Side chains at the interface of a minibinder and a glyoxalase-like domain

The starting design is a 73-residue minibinder with one short strand and three helices. Its strand pairs with a strand of the target, a glyoxalase-like domain protein from Sphingomonadales, while its first two helices rest against a neighbouring target helix and loop. Every structure and outcome here is a computed prediction, untested in the laboratory.

Target sequence: MKNALFASLPAAMLLAGGSATLSADDSDAANIPPAVEFAPVQRYNITYDAPRDVAEFYLRDFGFRTRDAEFQQADHPTDPTMLVMLVTVDGIRDDSVRGVQLRLGMRASAGFWEMVEAGIRRKCHRGENAGKWTREVCP

Starting binder sequence: QGIHFKSPEDAVEFFREKLRMVKEFNDPDNMDFLLDMLEDFLEEMKDLDDEFADEKDELERMYDELLELRRRR

Backbone model:
Amino acid sequence: MKNALFASLPAAMLLAGGSATLSADDSDAANIPPAVEFAPVQRYNITYDAPRDVAEFYLRDFGFRTRDAEFQQADHPTDPTMLVMLVTVDGIRDDSVRGVQLRLGMRASAGFWEMVEAGIRRKCHRGENAGKWTREVCP
Amino acid sequence: QGIHFKSPEDAVEFFREKLRMVKEFNDPDNMDFLLDMLEDFLEEMKDLDDEFADEKDELERMYDELLELRRRR
Repeated sequence: MKNALFASLPAAMLLAGGSATLSADDSDAANIPPAVEFAPVQRYNITYDAPRDVAEFYLRDFGFRTRDAEFQQADHPTDPTMLVMLVTVDGIRDDSVRGVQLRLGMRASAGFWEMVEAGIRRKCHRGENAGKWTREVCP
Repeated sequence: QGIHFKSPEDAVEFFREKLRMVKEFNDPDNMDFLLDMLEDFLEEMKDLDDEFADEKDELERMYDELLELRRRR
């Protein structure tokens, strides 16, 4: 009767664990563009009440209005203490830049939010990367 | 606005750098944002004792300079 733990089926639990979580989590992580696709953005010694406040600060700091942006929030792909906010402005009337996308990685601490990662990429009206997201400056 | 500097010294550092960038790039939408942030922070500083008087004086000078830069447009 002592061998109820022989039915532990650790192999089955390992298979179940592998099948239950990894595909969904990998899919969520794959939906966020990786940080390497973005050029670095300066971070400031500021705390924020909410992730939306981070996104609105950076949007406004780049000269855009919040009404012109789309906001997407996701868990950070590799750090469960972080989230990522993806902020997109498309259809910009500038001669060179058609769209801007900010990737803002942040962490909650003691009831506020702090920046950990910040990046920008652009969609250009012209050039070899026209119509595509690029970390390069638009011509 | 949900944005908080950790100290008056951090605010001074932030606005010094932003003022330098405004002078270099002359971005009108950024200037209005910076003026709004600075007004909000100076209002918060009214409740502080005079421990940060030097920082407050510098921030007030930067506010006046930002206003002047905006008027020149």

Along the binder's strand, Gly2 and His4 form backbone hydrogen bonds with target Asp49 and Thr47. Binder Ile3 lies against target Ile46, Tyr48 and Phe57, and binder Phe5 against Ile46. From the binder's helices, Phe14, Phe33 and Met37 gather around target Phe57. Binder Lys6 and Lys18 form salt bridges with target Glu114 and Asp61, respectively. All substitutions are in the binder, and each mutant is built on and compared with the template, the best design so far.

The first mutant combines Phe5Gly, Asp29Gly and Phe33Tyr, and it is expected to hurt badly. No reliable complex emerges, so only the old contacts can guide us. Glycine removes the ring that covers target Ile46, and tyrosine adds a hydroxyl where Phe33 meets target Phe57, Arg60 and Asp61. Binder Asp29, in a loop, has no lasting contact to lose. The missing ring is a plausible cause, but the three effects cannot be separated.

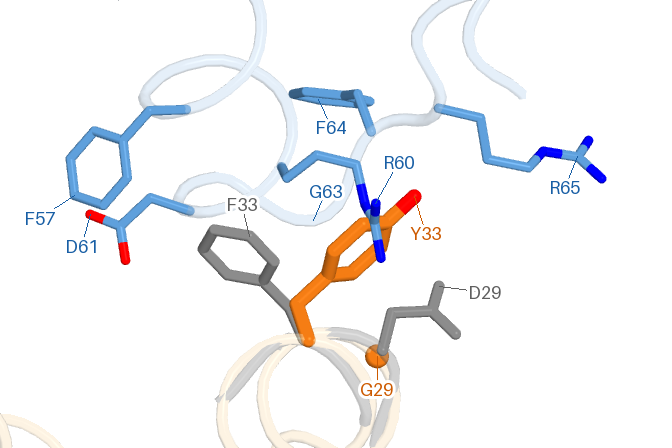
Phe33Tyr and Asp29Gly, overlaid on the template's pose near target Phe57, Arg60 and Asp61, with old side chains gray, new ones orange and target residues blue. Throughout, dashed lines are the polar contacts of just the one model drawn; only those that persist from model to model count as bonds in the text.

Phe5Leu, Lys6Gln and Phe33Ala together are also expected to do great harm, and the binder's placement becomes uncertain. Leucine is hydrophobic but lacks the broad face of a ring, while alanine gives up most of the surface that Phe33 offers the target helix. Glutamine has no charge with which to replace the salt bridge to target Glu114.

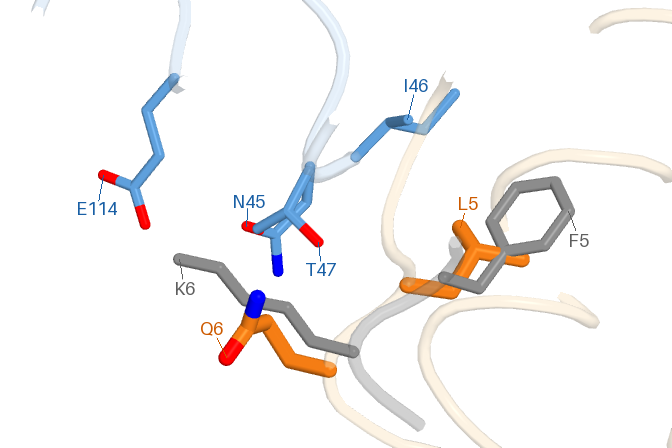
Lys6Gln and Phe5Leu, overlaid on the template's pose beside target Asn45, Ile46, Thr47 and Glu114.

With Gly2Arg and Lys18Asn, the prediction is that the mutant suffers heavily, with no dependable docking. Binder Gly2 bonds to target Asp49 through its backbone, and a bulky side chain may disturb that geometry despite the complementary charge. Lys18, on the first helix, reaches both target Tyr44 and Asp61; short, neutral asparagine probably cannot do the same.

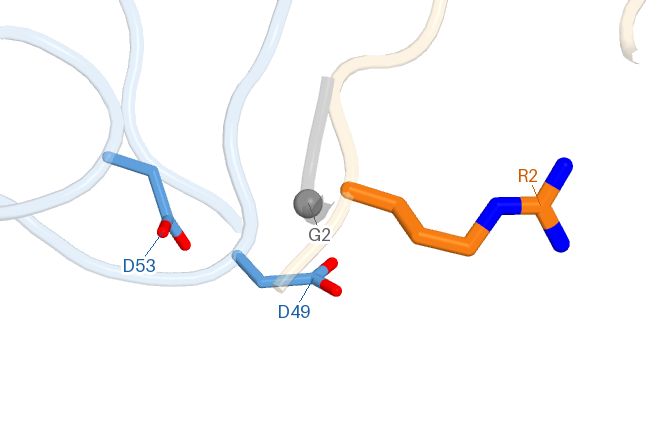
Gly2Arg near target Asp49 and Asp53.

Lys18Tyr with Met37Val is expected to hurt a great deal. The new tyrosine lies against target Tyr44, Phe57 and Asp61 and hydrogen bonds to Asp61, but the salt bridge and the hydrogen bond to Tyr44 are gone. Valine no longer reaches target Phe57 as methionine does. Binder Ile3 also loses Phe57, although His4 settles against target Asp49. The new contacts evidently do not make up for the old.

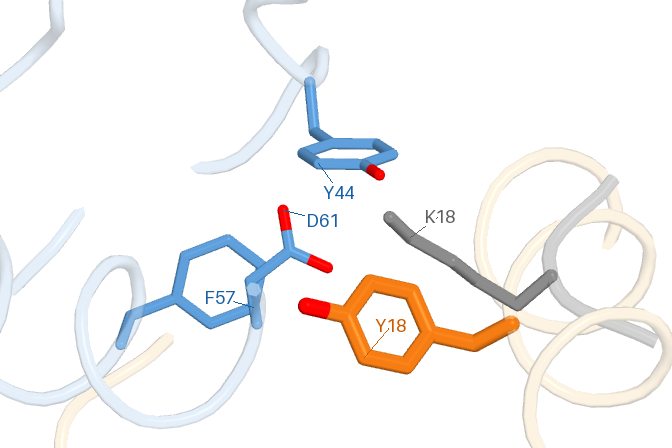
Lys18Tyr among target Tyr44, Phe57 and Asp61.

Glu17Lys and Asp36Asn are expected to set the design far back. Neither original residue has a persistent contact with the target; afterwards Lys17 only grazes target Gln42, and Asn36 still makes none. The contacts do not explain this result. Both substitutions remove negative charge, which might matter at longer range or within the binder itself.

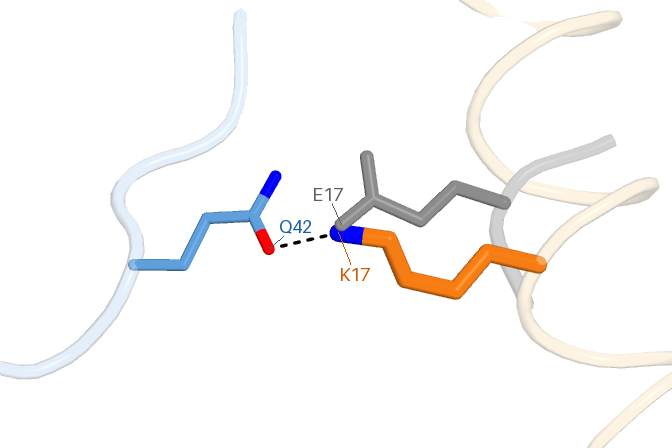
Glu17Lys beside target Gln42.

Pairing Phe5Tyr with Lys6Gln should hurt severely, and it leaves the complex poorly defined. Tyrosine keeps the ring but brings a polar hydroxyl to the hydrophobic contact with target Ile46. Glutamine again replaces a lysine whose chain lies along target Asn45 and Thr47 and whose tip meets Glu114. Either change could be responsible.

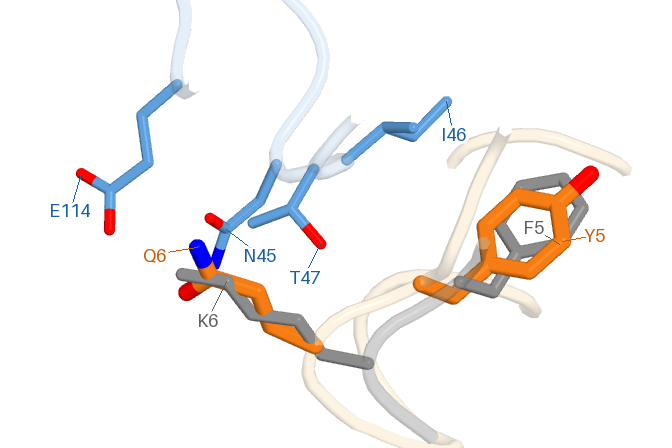
Lys6Gln and Phe5Tyr next to target Asn45, Ile46, Thr47 and Glu114.

For His4Tyr with Phe5Leu, the expected harm is large, and no trustworthy arrangement is found. Binder His4 hydrogen bonds to target Thr47 and Asp49. Tyrosine could keep the backbone pairing, but its polar group sits farther out than those of histidine. With the ring over target Ile46 removed as well, the strand may lose its fit.

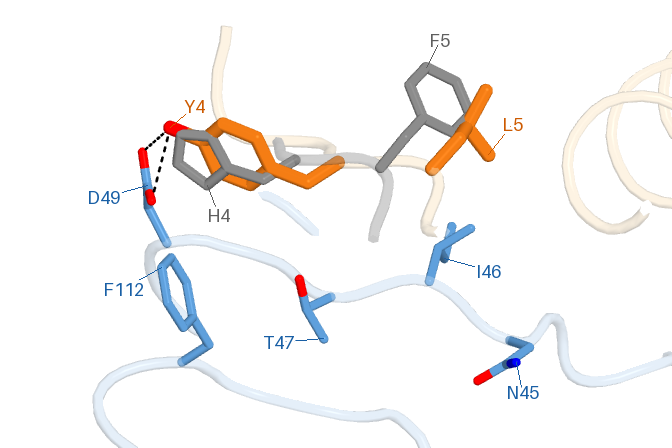
His4Tyr and Phe5Leu near target Ile46, Thr47 and Asp49.

Phe5Met and Met37Trp are predicted to hurt greatly, again without a settled binding mode. A flexible chain replaces the ring at target Ile46, and a large, rigid indole replaces the adaptable methionine at target Phe57. Both positions stay hydrophobic, which suggests that shape matters for at least one of them.

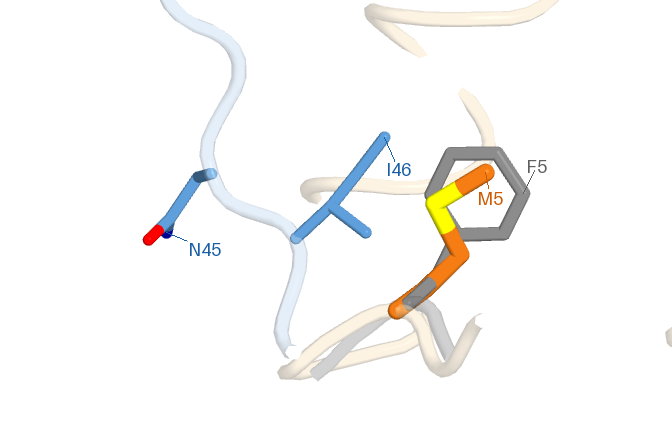
Phe5Met beside target Asn45 and Ile46.

A mutant carrying Phe14Gln, Asp29Ser and Met37Trp is expected to fare far worse than the template, and its position on the target is unresolved. Binder Phe14 lies against target Tyr44 and Phe57, so glutamine puts a polar amide into an aromatic cluster. Tryptophan may crowd the same cluster, whereas the serine alters a loop position with no regular contact.

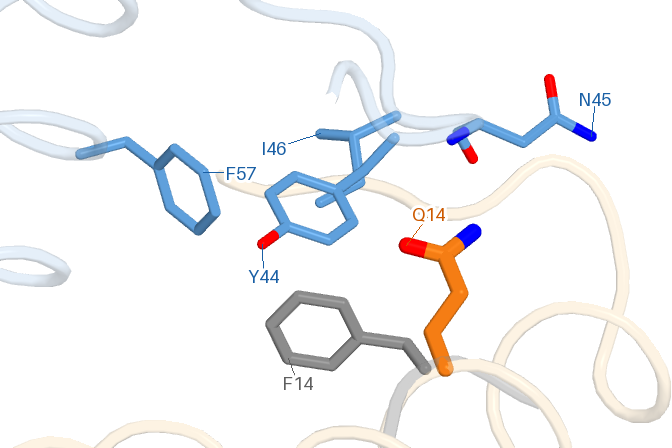
Phe14Gln, overlaid on the template's pose among target Tyr44, Ile46 and Phe57.

Lys6Asn plus Phe33Asp is expected to be very damaging, and yields no convincing complex. Asparagine lacks the length and charge that lysine uses to engage target Glu114. Aspartate removes a ring from target Phe57 and brings negative charge near target Asp61, a cost that nearby Arg60 may be unable to offset.

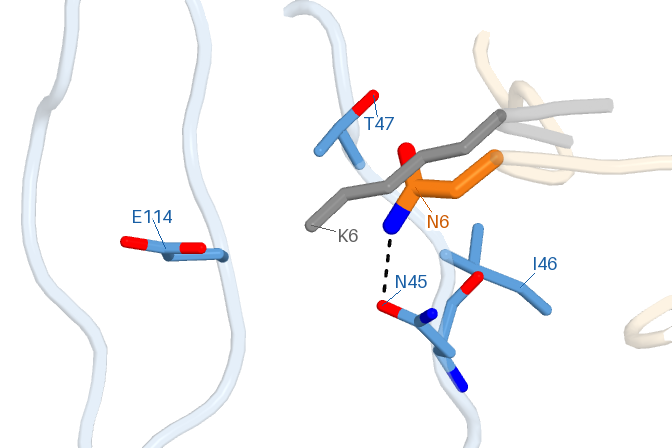
Lys6Asn near target Asn45, Thr47 and Glu114.

Asp10Ala, Asp29Val and Lys46Arg are expected to help. On the binder's first helix, Ala10 still touches target Asn45 but gives up the aspartate's hydrogen bond. Neither Val29 nor Arg46 of the binder engages the target consistently. The gains appear elsewhere: binder Asn30 hydrogen bonds to the backbone of target Arg60, and binder Asp36 forms a salt bridge with its side chain. Perhaps the loop and second helix now sit more favorably, though no single substitution can take the credit. All three are carried forward in the new template.

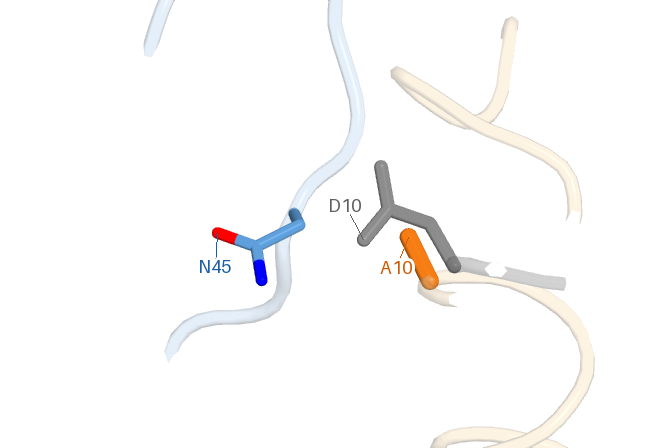
Asp10Ala beside target Asn45.

Ala10Asp, Lys18Arg and Phe33Trp are expected to hurt. Aspartate restores the hydrogen bond to target Asn45, arginine keeps the links to target Tyr44 and Asp61, and tryptophan meets the same residues as Phe33. Yet binder Asn30 and Asp36 both lose their hold on target Arg60. The larger ring may displace them, or restoring Asp10 may undo the earlier adjustment. Even conservative changes can cost contacts at other positions.

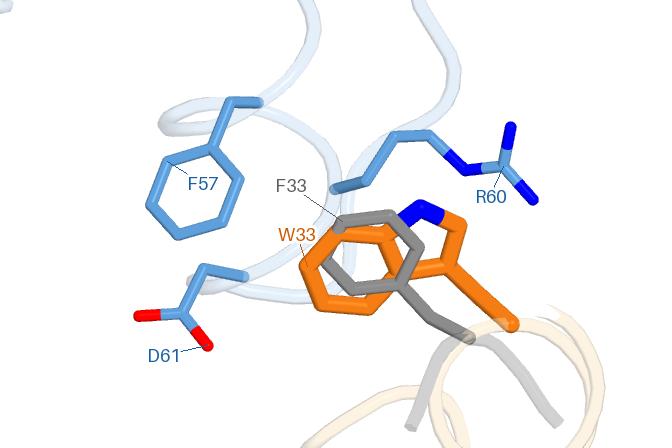
Phe33Trp against target Phe57, Arg60 and Asp61.

Asp36Glu with Leu66Ile is expected to help. Glutamate keeps the salt bridge to target Arg60, and its extra methylene may allow a more comfortable geometry. Position 66, in the binder's third helix, has no stable target contact with either side chain. Binder Phe14 now also reaches target Ile46, while His4 loses a hydrogen bond to Thr47 but retains its backbone pairing. The benefit belongs to the pair, and both substitutions enter the template.

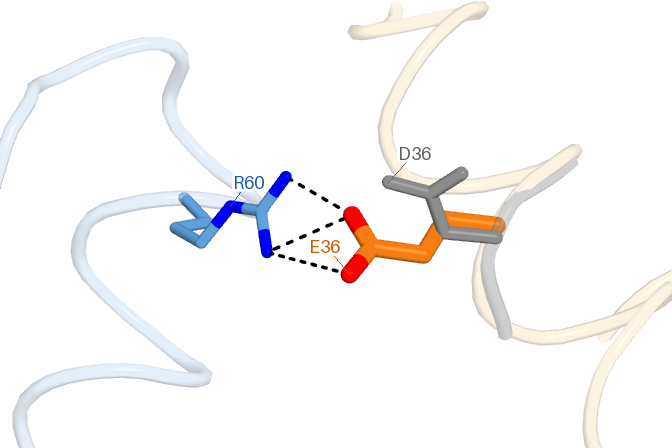
Asp36Glu beside target Arg60.

Lys6Val, Phe14Met and Phe33Ile are expected to hurt sharply, leaving no credible placement. In this template, Lys6 has a backbone hydrogen bond with target Asn45 as well as its salt bridge to Glu114. Valine cannot supply the charge, and the other substitutions remove two rings from around target Phe57. Aliphatic side chains may be poor stand-ins there.

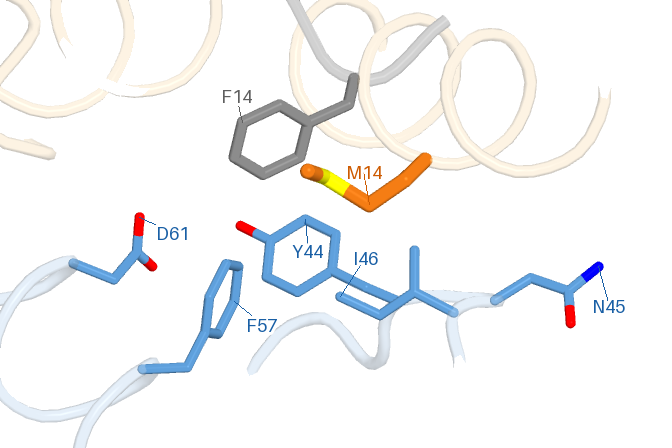
Phe14Met among target Tyr44, Ile46 and Phe57.

Combining Phe5Ile with Asn30His should do serious harm, and the docking is again uncertain. Beta-branched isoleucine suits a strand but cannot reproduce the ring's shape against target Ile46. Histidine replaces the small amide at the position that bonds to the backbone of target Arg60. Every mutant lacking Phe5 has done very poorly, though always with another substitution present.

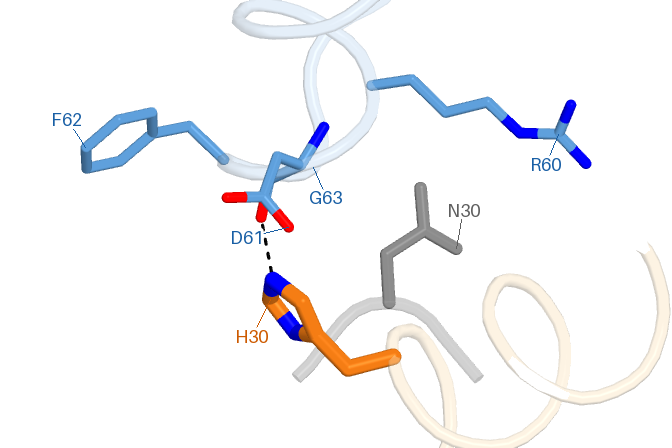
Asn30His near target Arg60, Asp61, Phe62 and Gly63.

Lys18Gln and Asn30His are expected to hurt considerably, leaving the design far behind the template. Glutamine hydrogen bonds to target Tyr44 and Asp61 but cannot form the salt bridge. Histidine rests against Asp61 and drops the bond to the backbone of target Arg60. The binder shifts, bringing its Val29 against target Gly63 and breaking the backbone bond between its Lys6 and target Asn45. The original polar contacts may therefore help to position the whole binder.

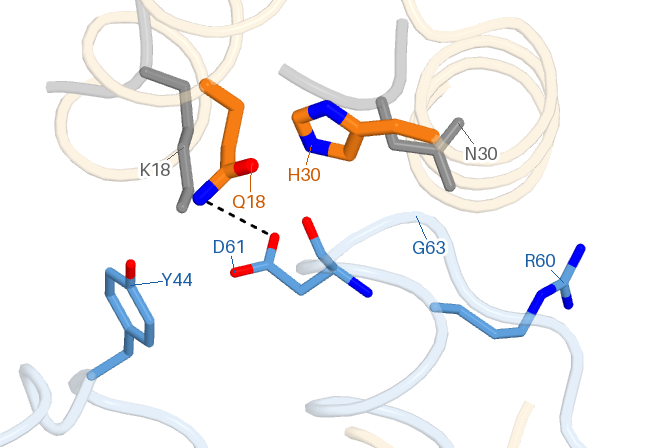
Asn30His and Lys18Gln near target Tyr44, Arg60, Asp61 and Gly63.

Phe14Tyr with Asn30Lys is expected to make little difference. Tyrosine stays against target Tyr44 and Phe57, loses Ile46, and reaches Asp61 with a hydrogen bond. Lysine trades the backbone of target Arg60 for that of Asp61 and also touches target Phe62. Binder Lys18 and Val29 gain contact with target Tyr44 and Gly63, respectively. Gains and losses appear to balance, and the template stays as it is.

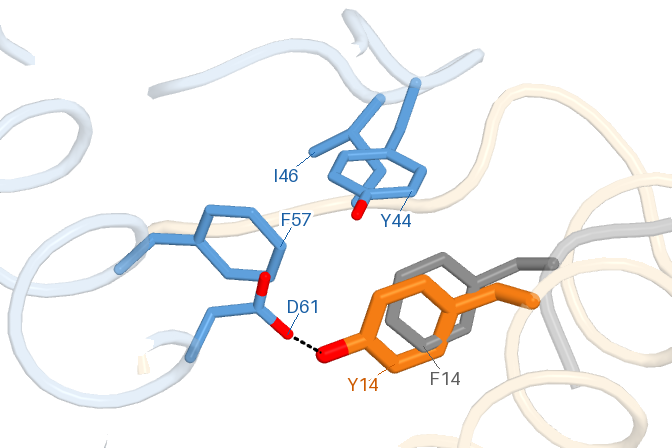
Phe14Tyr among target Tyr44, Ile46, Phe57 and Asp61.

The best design overall carries Asp10Ala, Asp29Val, Asp36Glu, Lys46Arg and Leu66Ile. It is predicted to be far better than the start, with a confidently modelled interface that also includes a hydrogen bond from binder Glu17 to target Gln42.

Final binder sequence: QGIHFKSPEAAVEFFREKLRMVKEFNDPVNMDFLLEMLEDFLEEMRDLDDEFADEKDELERMYDEILELRRRR

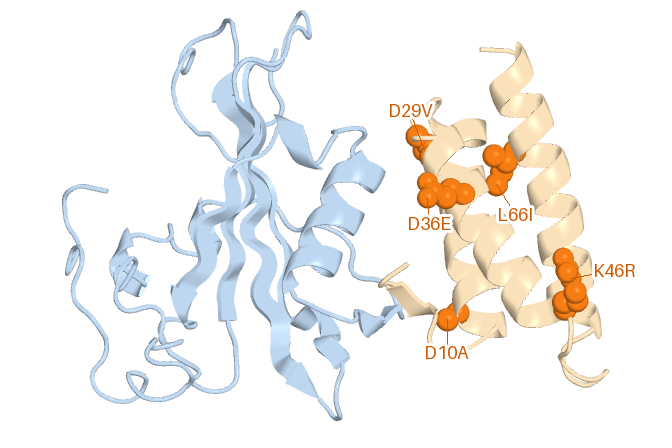
The whole final complex, with the target pale blue, the binder pale orange and the side chains that differ from the start as orange spheres.

For this target, the predictions favor a binder strand that pairs with target Asn45, Thr47 and Asp49, keeping Gly2 and His4, and a hydrophobic cluster over target Tyr44, Ile46, Tyr48 and Phe57. That cluster uses binder Ile3, phenylalanines at 5 and 33, an aromatic ring at 14 and methionine at 37. Around it, they favor long positive side chains at 6 and 18 for target Glu114 and Asp61, an acid at 36 for target Arg60, and a side chain at 30 that can hydrogen bond to the target's backbone. They disfavor replacing the central rings with aliphatic or small polar residues, putting valine or tryptophan at 37, neutralizing the lysines at 6 and 18, and removing the acids at 17 and 36 together. Since every mutant changes several residues, these preferences are inferences from combinations.